Substitutions in a nanobody against a Novosphingobium receiver domain

The surface that this nanobody covered on its target, a response regulator receiver domain-containing protein from Novosphingobium, was a largely hydrophobic patch formed by two helices and neighbouring loops, with charged side chains along one edge.

The target sequence: MHIDSHSSGLSALVVDDNGLIALDTREVLIELGFPEVHIAADGGEALARLAHRSYDWALVDGTLKGGDLECVVGRLDEKGIPLVFVCSQPDGSDIAVERDGRLFIARPYGKKNLAALILPSA

The starting nanobody: QVQLQESGGGLVQAGGSLRLSCAASAALSRIFAMGWYRQAPGKERAAAAAAFKGGETIAADSVKGRFTISRDNAKNTVYLQMNSLKPEDTAVYYCAANSESDLNVWYWGQGTQVTVSS

A model of the two together, with the target as the first chain:
Amino acid sequence: MHIDSHSSGLSALVVDDNGLIALDTREVLIELGFPEVHIAADGGEALARLAHRSYDWALVDGTLKGGDLECVVGRLDEKGIPLVFVCSQPDGSDIAVERDGRLFIARPYGKKNLAALILPSA
Amino acid sequence: QVQLQESGGGLVQAGGSLRLSCAASAALSRIFAMGWYRQAPGKERAAAAAAFKGGETIAADSVKGRFTISRDNAKNTVYLQMNSLKPEDTAVYYCAANSESDLNVWYWGQGTQVTVSS
């Protein structure tokens, strides 16, 4: 039975154009306890989803095309949705890096790294 | 007003074992993650192990294979079984938990001392 207008648990949005990475990320978030995880392959799809609902957490590929990224981030900020950026520039850290009030995680990331994004930093 | 109550710390010889437990008060509902952080003398507090509502667990590389975390969602309690203890594991161990109502708000226990003698 579907109850489309109501969610009783945590939800997450994954914005990533790499389908295999997005699906792996979704499975990890489900295993961590997000019963509802949506994938948007591009900024247009992300904006369409955000037009009709909100999320408790978001992971956004920082390599999205120019204006798409800025628009998606702006909408997430307007809705107060915490977000983490995926970047392509690893610095050897297993844990997400905070810069200017934003969290970044470098590829490649695994289950341990995603789980750490939810835990408090030291 | 959430209270986390830790127990099980103490003094143990290298190679020994300890089991820590942490119970959250009934006032903390819908706990999403519970885990253990530790702070060794002169070091920053760091995650040791955590258990998530969905059943997934993680552990820091330094304790992987030696520490096992388990969680009883019905009792809002997390346990840390610490085997093959080393002097480097000496630290104050803190229980931490958050709620699905706000993933960014964390509650912390008072800490329990674990001392591993050589």

Residues are numbered sequentially along each chain, not by an antibody scheme. All structures, gains, losses and ties described here were computed rather than measured.

At the start, the binder's F32 in CDR1 and F52 in CDR2 lay against target residues including L32 and I118, while W106 in CDR3 covered the target's L119 and P120. At the charged edge, E56 in CDR2 paired with the target's K111 but also sat near its E31. Each candidate was made from the incumbent, the best design so far, and compared with it.

The first candidate combined I58E in CDR2 with N104G in CDR3 and gave a predicted loss. I58 had rested on the target's A115 and L119, whereas the glutamate lay against K112 and A115, leaving the leucine. N104 had only grazed the target's P82, and glycine made no lasting contact. Reduced hydrophobic cover may have mattered, though neither substitution was tested alone.

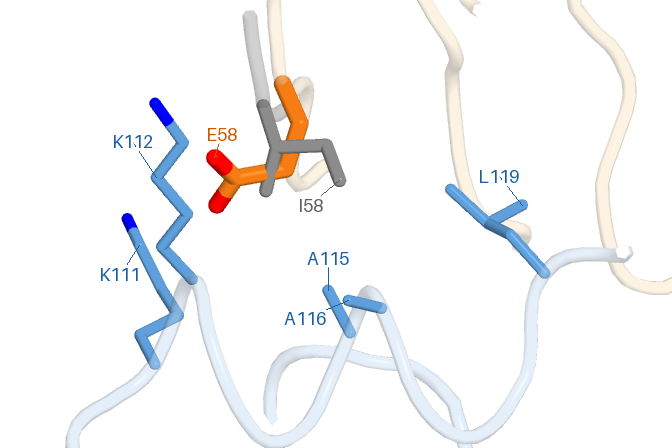
I58E beside target K112, A115 and L119, with the old side chain gray, the new one orange and the target's residues blue. These views use one predicted model apiece and draw its polar contacts as dashes; some don't hold up in repeat predictions, and the text doesn't count them.

G54N, G55P and A59F, all in CDR2, also produced a predicted loss. G54 had made a backbone hydrogen bond with the target's L32, while G55 and A59 had brushed E31 and K112. The candidate could not be placed reliably on the target. Glycine permits backbone angles that other residues disfavor, proline especially, so the loop may have been distorted.

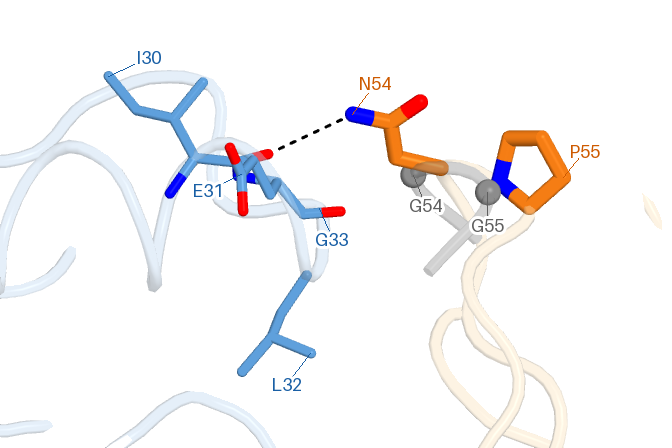
G54N and G55P near target I30, E31, L32 and G33.

A large predicted loss followed F32G in CDR1 with F52Y in CDR2. F32 had covered the target's L10, L32, G33, F34 and I118, and F52 its L32, A115, I118 and L119. No dependable binding mode emerged. Removing one ring and adding a polar hydroxyl to the other plausibly undermined the hydrophobic center of the interface.

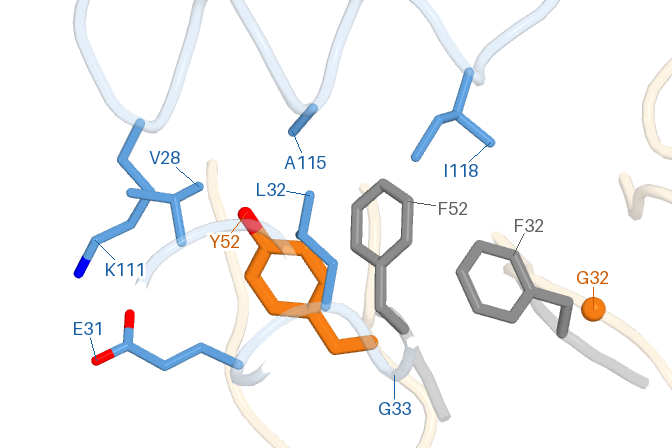
F52Y and F32G near target L32, G33, A115 and I118, with the candidate laid onto the incumbent's pose.

Pairing A33V in CDR1 with N104K in CDR3 brought a predicted gain. Valine lightly touched the target's I118 as well as the L119 that alanine had reached. The long lysine lay against the target's P82, which asparagine had merely grazed, and hydrogen-bonded to the backbone of G80. These additions may have outweighed the disappearance of F52's contact with L119 and G54's bond with L32. Both substitutions entered the incumbent.

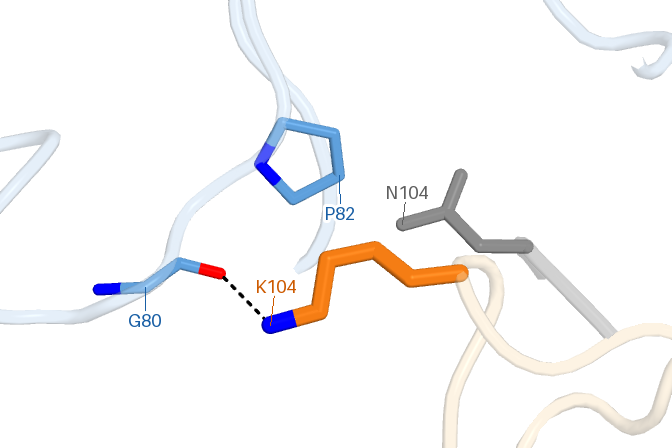
N104K beside target G80 and P82.

V33A together with I58E was a predicted loss. Returning to alanine gave up the light touch on the target's I118, and the F52 and G54 contacts just lost reappeared. Glutamate at binder position 58 kept isoleucine's contacts with K112 and A115 but not L119, again suggesting a cost of uncovering that leucine in this setting.

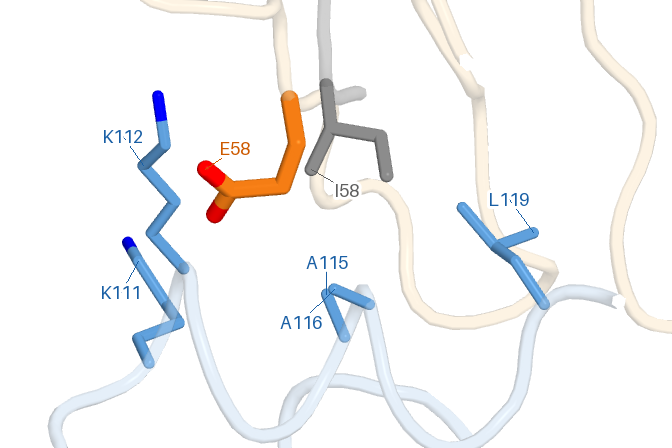
I58E beside target K112, A115 and L119.

With I58E and K104G, the predicted loss was large. The pair removed the isoleucine lying over the target's K112, A115 and L119 and the lysine reaching G80 and P82. The candidate's position was too uncertain to read new contacts, though weakening two separate sites at once could explain the result.

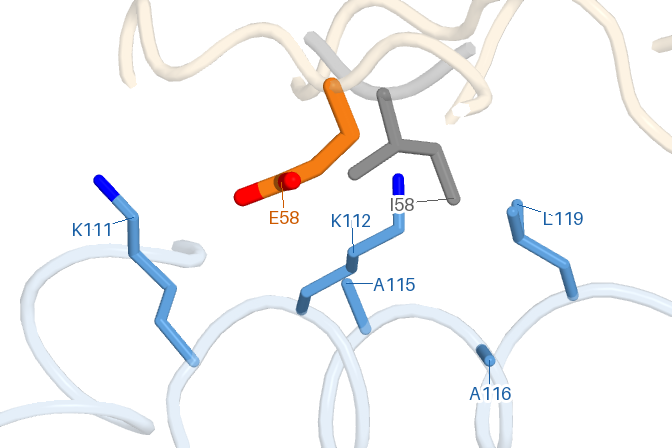
I58E with target K111, K112, A115, A116 and L119.

V33Y in CDR1 and A50F in CDR2 likewise led to a large predicted loss. The small original side chains had both faced the target's L119, with V33 also near I118. No trustworthy complex was obtained, perhaps because there was no room for two aromatic rings there.

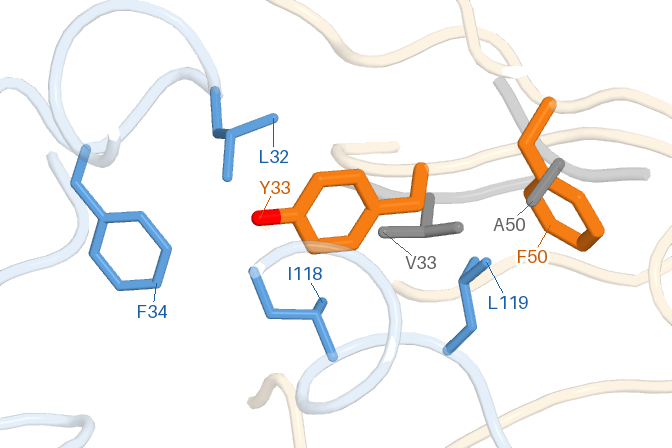
V33Y and A50F near target L32, F34, I118 and L119.

The CDR2 substitutions E56R and I58R came out as a predicted loss. E56's salt bridge with the target's K111 vanished, as did I58's contacts with K112, A115 and L119. The nanobody adopted a different pose, in which both arginines paired with the target's D24 and R58 also lay against L23 and E27. Positive charge probably suited that acidic patch better than the original lysine-bearing edge, but the new salt bridges brought no advantage.

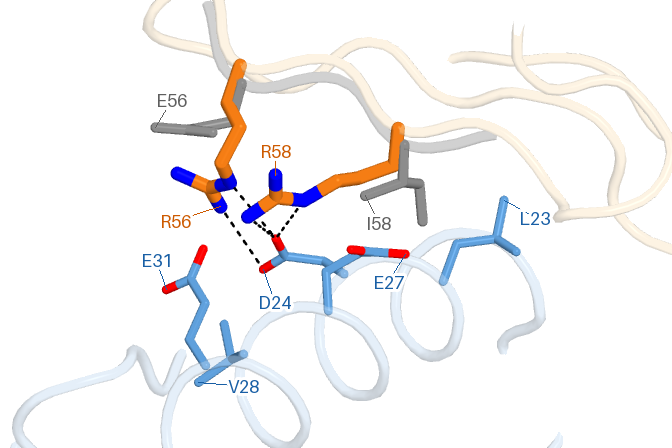
I58R and E56R near target L23, D24 and E27, with the old binder laid onto the new pose.

R30H in CDR1 with E56Y in CDR2 left the prediction essentially unchanged. Histidine lost the contact that arginine made with the target's H6 in this incumbent. Tyrosine gave up the K111 salt bridge but removed the like-charge pairing with E31, lay against L32, K111 and A115, and hydrogen-bonded to the backbone of K112. Nearby, F52 regained L119 while I58 left A115 and L119. These changes may have cancelled out, and the incumbent stayed.

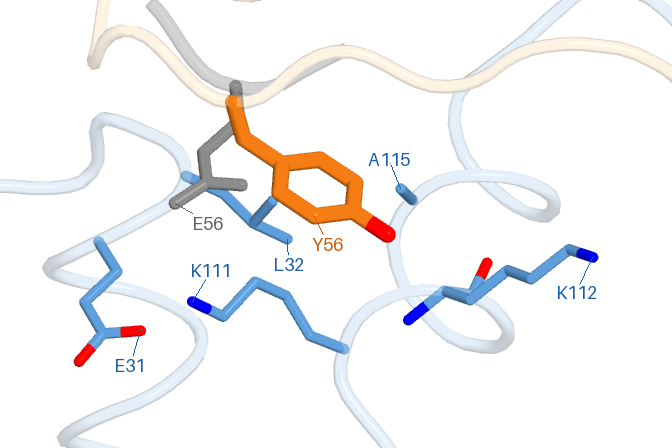
E56Y among target E31, L32, K111, K112 and A115.

A predicted gain came from E56Y and I58D in CDR2 with D102N in CDR3. Tyrosine spread over the target's E31, L32, K111 and A115, while aspartate exchanged isoleucine's hydrophobic contacts for a salt bridge with K112. Binder position 102 made no stable contact before or after. F52 recovered L119 and G54 its bond with L32, although K104 lost its bond to G80. A reasonable reading is that the ring supplied cover without repelling E31, leaving position 58 free to pair with a lysine. All three were carried forward, with their separate contributions unresolved.

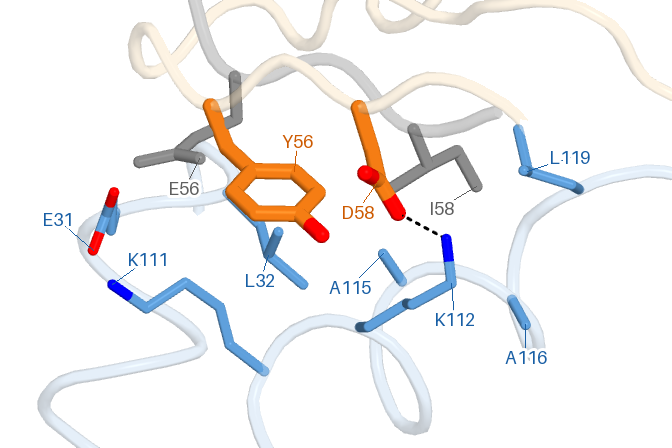
E56Y and I58D beside target E31, L32, K111, K112 and A115.

Changing CDR2 by G54F, Y56K and D58E resulted in a large predicted loss. The replaced residues had supplied the backbone bond to the target's L32, the aromatic cover beside it and the K112 salt bridge. With no reliable pose, the cause remained uncertain. Phenylalanine may have crowded the turn, and lysine may have been repelled by the target's K111.

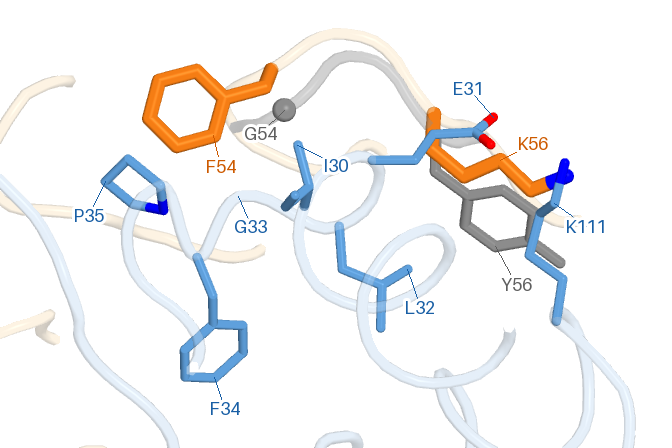
Y56K and G54F near target E31, L32, G33 and K111, with the candidate laid onto the incumbent's pose.

V33A with D58E yielded a predicted gain. Alanine only grazed the target's L119, and glutamate gave up aspartate's salt bridge for light contact with K112, A115 and L119, so the local contacts did not explain the result. Elsewhere, W106 gained a hydrogen bond to the backbone of the target's I118, while the bonds from the binder's Y37 to P120 and A59 to K112 disappeared, hinting at a small resettling. This candidate became the incumbent. It differed from the unsuccessful V33A and I58E candidate only by E56Y and D102N, suggesting that the value of E58 depended on the rest of the binder.

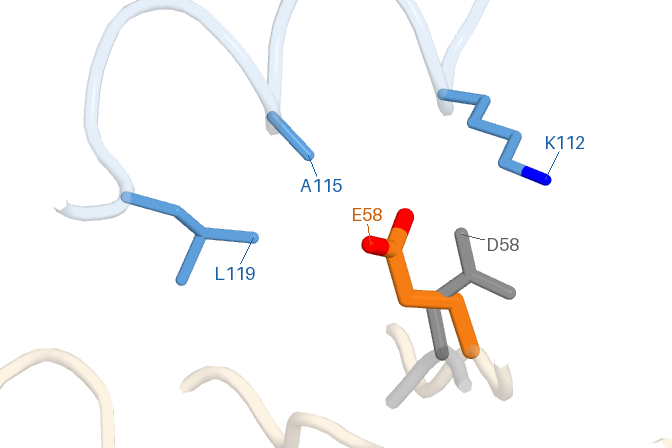
D58E beside target K112, A115 and L119.

For F52Y and K53I in CDR2 with L103G in CDR3, the outcome was a large predicted loss. F52 had occupied the hydrophobic center, K53 had brushed the target's L32, and L103 had covered its L10 and F34. The model found no convincing placement. Deleting the leucine side chain while making the central ring more polar may have weakened both areas.

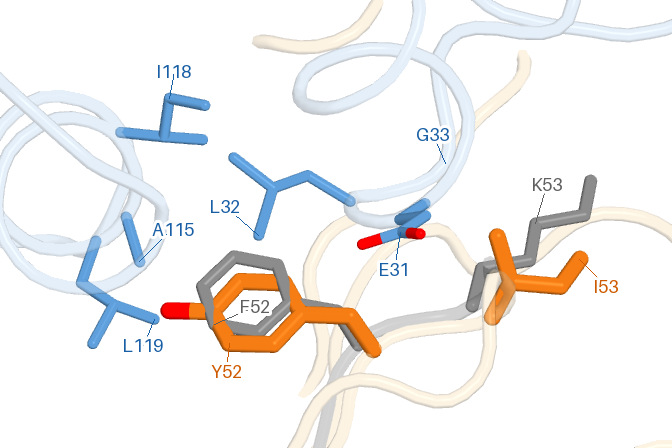
F52Y and K53I near target L32, A115, I118 and L119.

G55N and Y56W in CDR2 gave a large predicted loss as well. In the incumbent, G55 and Y56 both made backbone hydrogen bonds with the target's E31, and neither bond survived. Asparagine only grazed E31, and tryptophan, despite its size, kept L32 and K111 but left E31 and A115. Y37 regained its bond to P120 and E58 settled against K112, which apparently did not compensate for the disturbed loop.

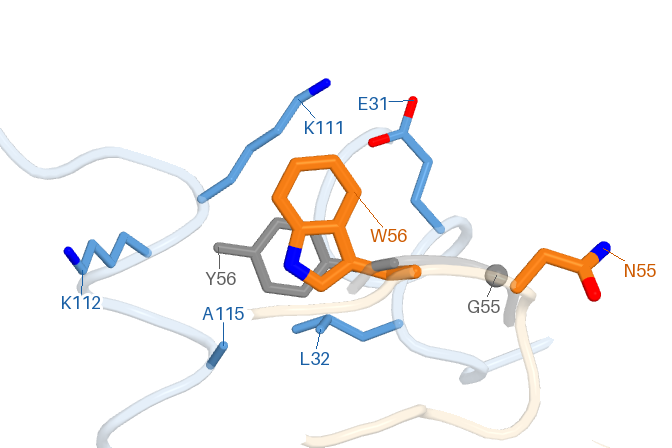
Y56W and G55N beside target E31, L32, K111 and A115.

F52Y, Y56F and E58I, all in CDR2, amounted to a large predicted loss. Y52 hydrogen-bonded to the backbone of the target's A115 but lost I118. F56 retained L32, K111 and A115 while losing E31, and I58 lay against K112 and A116 without recovering L119. The bonds from G55 to E31 and W106 to I118 also went, although Y37 bonded to P120 and L103 reached the target's D56 and W57. Accommodating the new hydroxyl may have shifted the binder, but three simultaneous substitutions left that unproven.

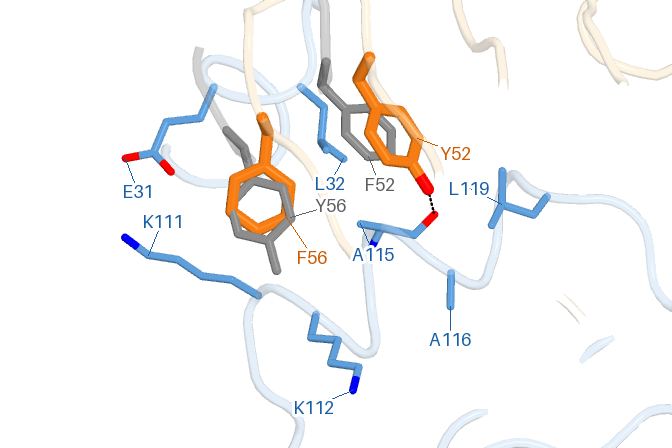
Y56F and F52Y among target E31, L32, K111, A115 and L119.

R30H in CDR1 combined with F52T in CDR2 registered a large predicted loss. Histidine touched the target's H6 in place of arginine's hydrogen bond to the S8 backbone. Threonine contacted L32 and bonded to its backbone, but could not reach A115, I118 or L119. The backbone bonds with E31 and W106's bond to I118 were lost too. Since R30H had earlier appeared in a neutral candidate, the missing ring was the likelier cause.

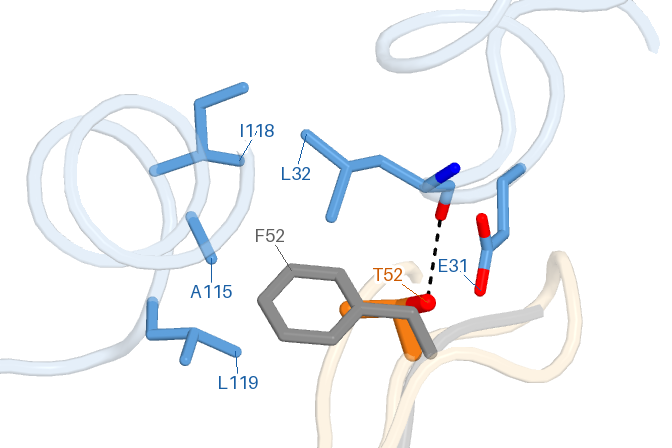
F52T with target E31, L32, A115, I118 and L119.

The best design overall was the incumbent established by V33A and D58E. Relative to the start it carried E56Y, I58E, D102N and N104K, and showed a large predicted gain with a confidently modelled interface.

The final sequence: QVQLQESGGGLVQAGGSLRLSCAASAALSRIFAMGWYRQAPGKERAAAAAAFKGGYTEAADSVKGRFTISRDNAKNTVYLQMNSLKPEDTAVYYCAANSESNLKVWYWGQGTQVTVSS

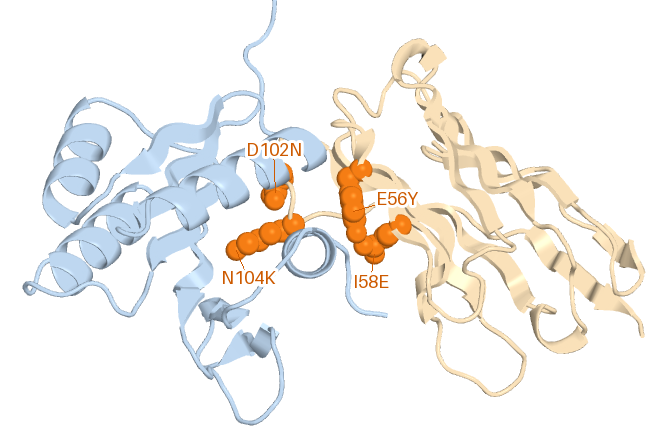
The whole final complex, with the target pale blue, the binder pale orange and the side chains that differ from the start as orange spheres.

Against this target, the predictions favor a hydrophobic center carried by the binder's F32 and F52 over the target's L32 and I118. Around it, the binder's L103 covers L10 and F34, W106 covers I118, L119 and P120, and framework residues Y37 and W108 rest on P120. They favor small side chains at binder positions 33 and 50, and glycines at 54 and 55, whose backbones meet the target's L32 and E31. At the charged edge, the preferred combination is tyrosine at 56 with an acidic residue at 58. N102 and K104 accompanied gains but had no clear role in the final interface.

Although the substitutions were never tested singly, the predictions argue against shrinking the central rings, adding a hydroxyl at 52, introducing bulk beside the target's L119, replacing the CDR2 glycines or bringing positive charge toward its K111 and K112. New hydrogen bonds and salt bridges did not rescue candidates that gave up hydrophobic cover and the close fit of CDR2.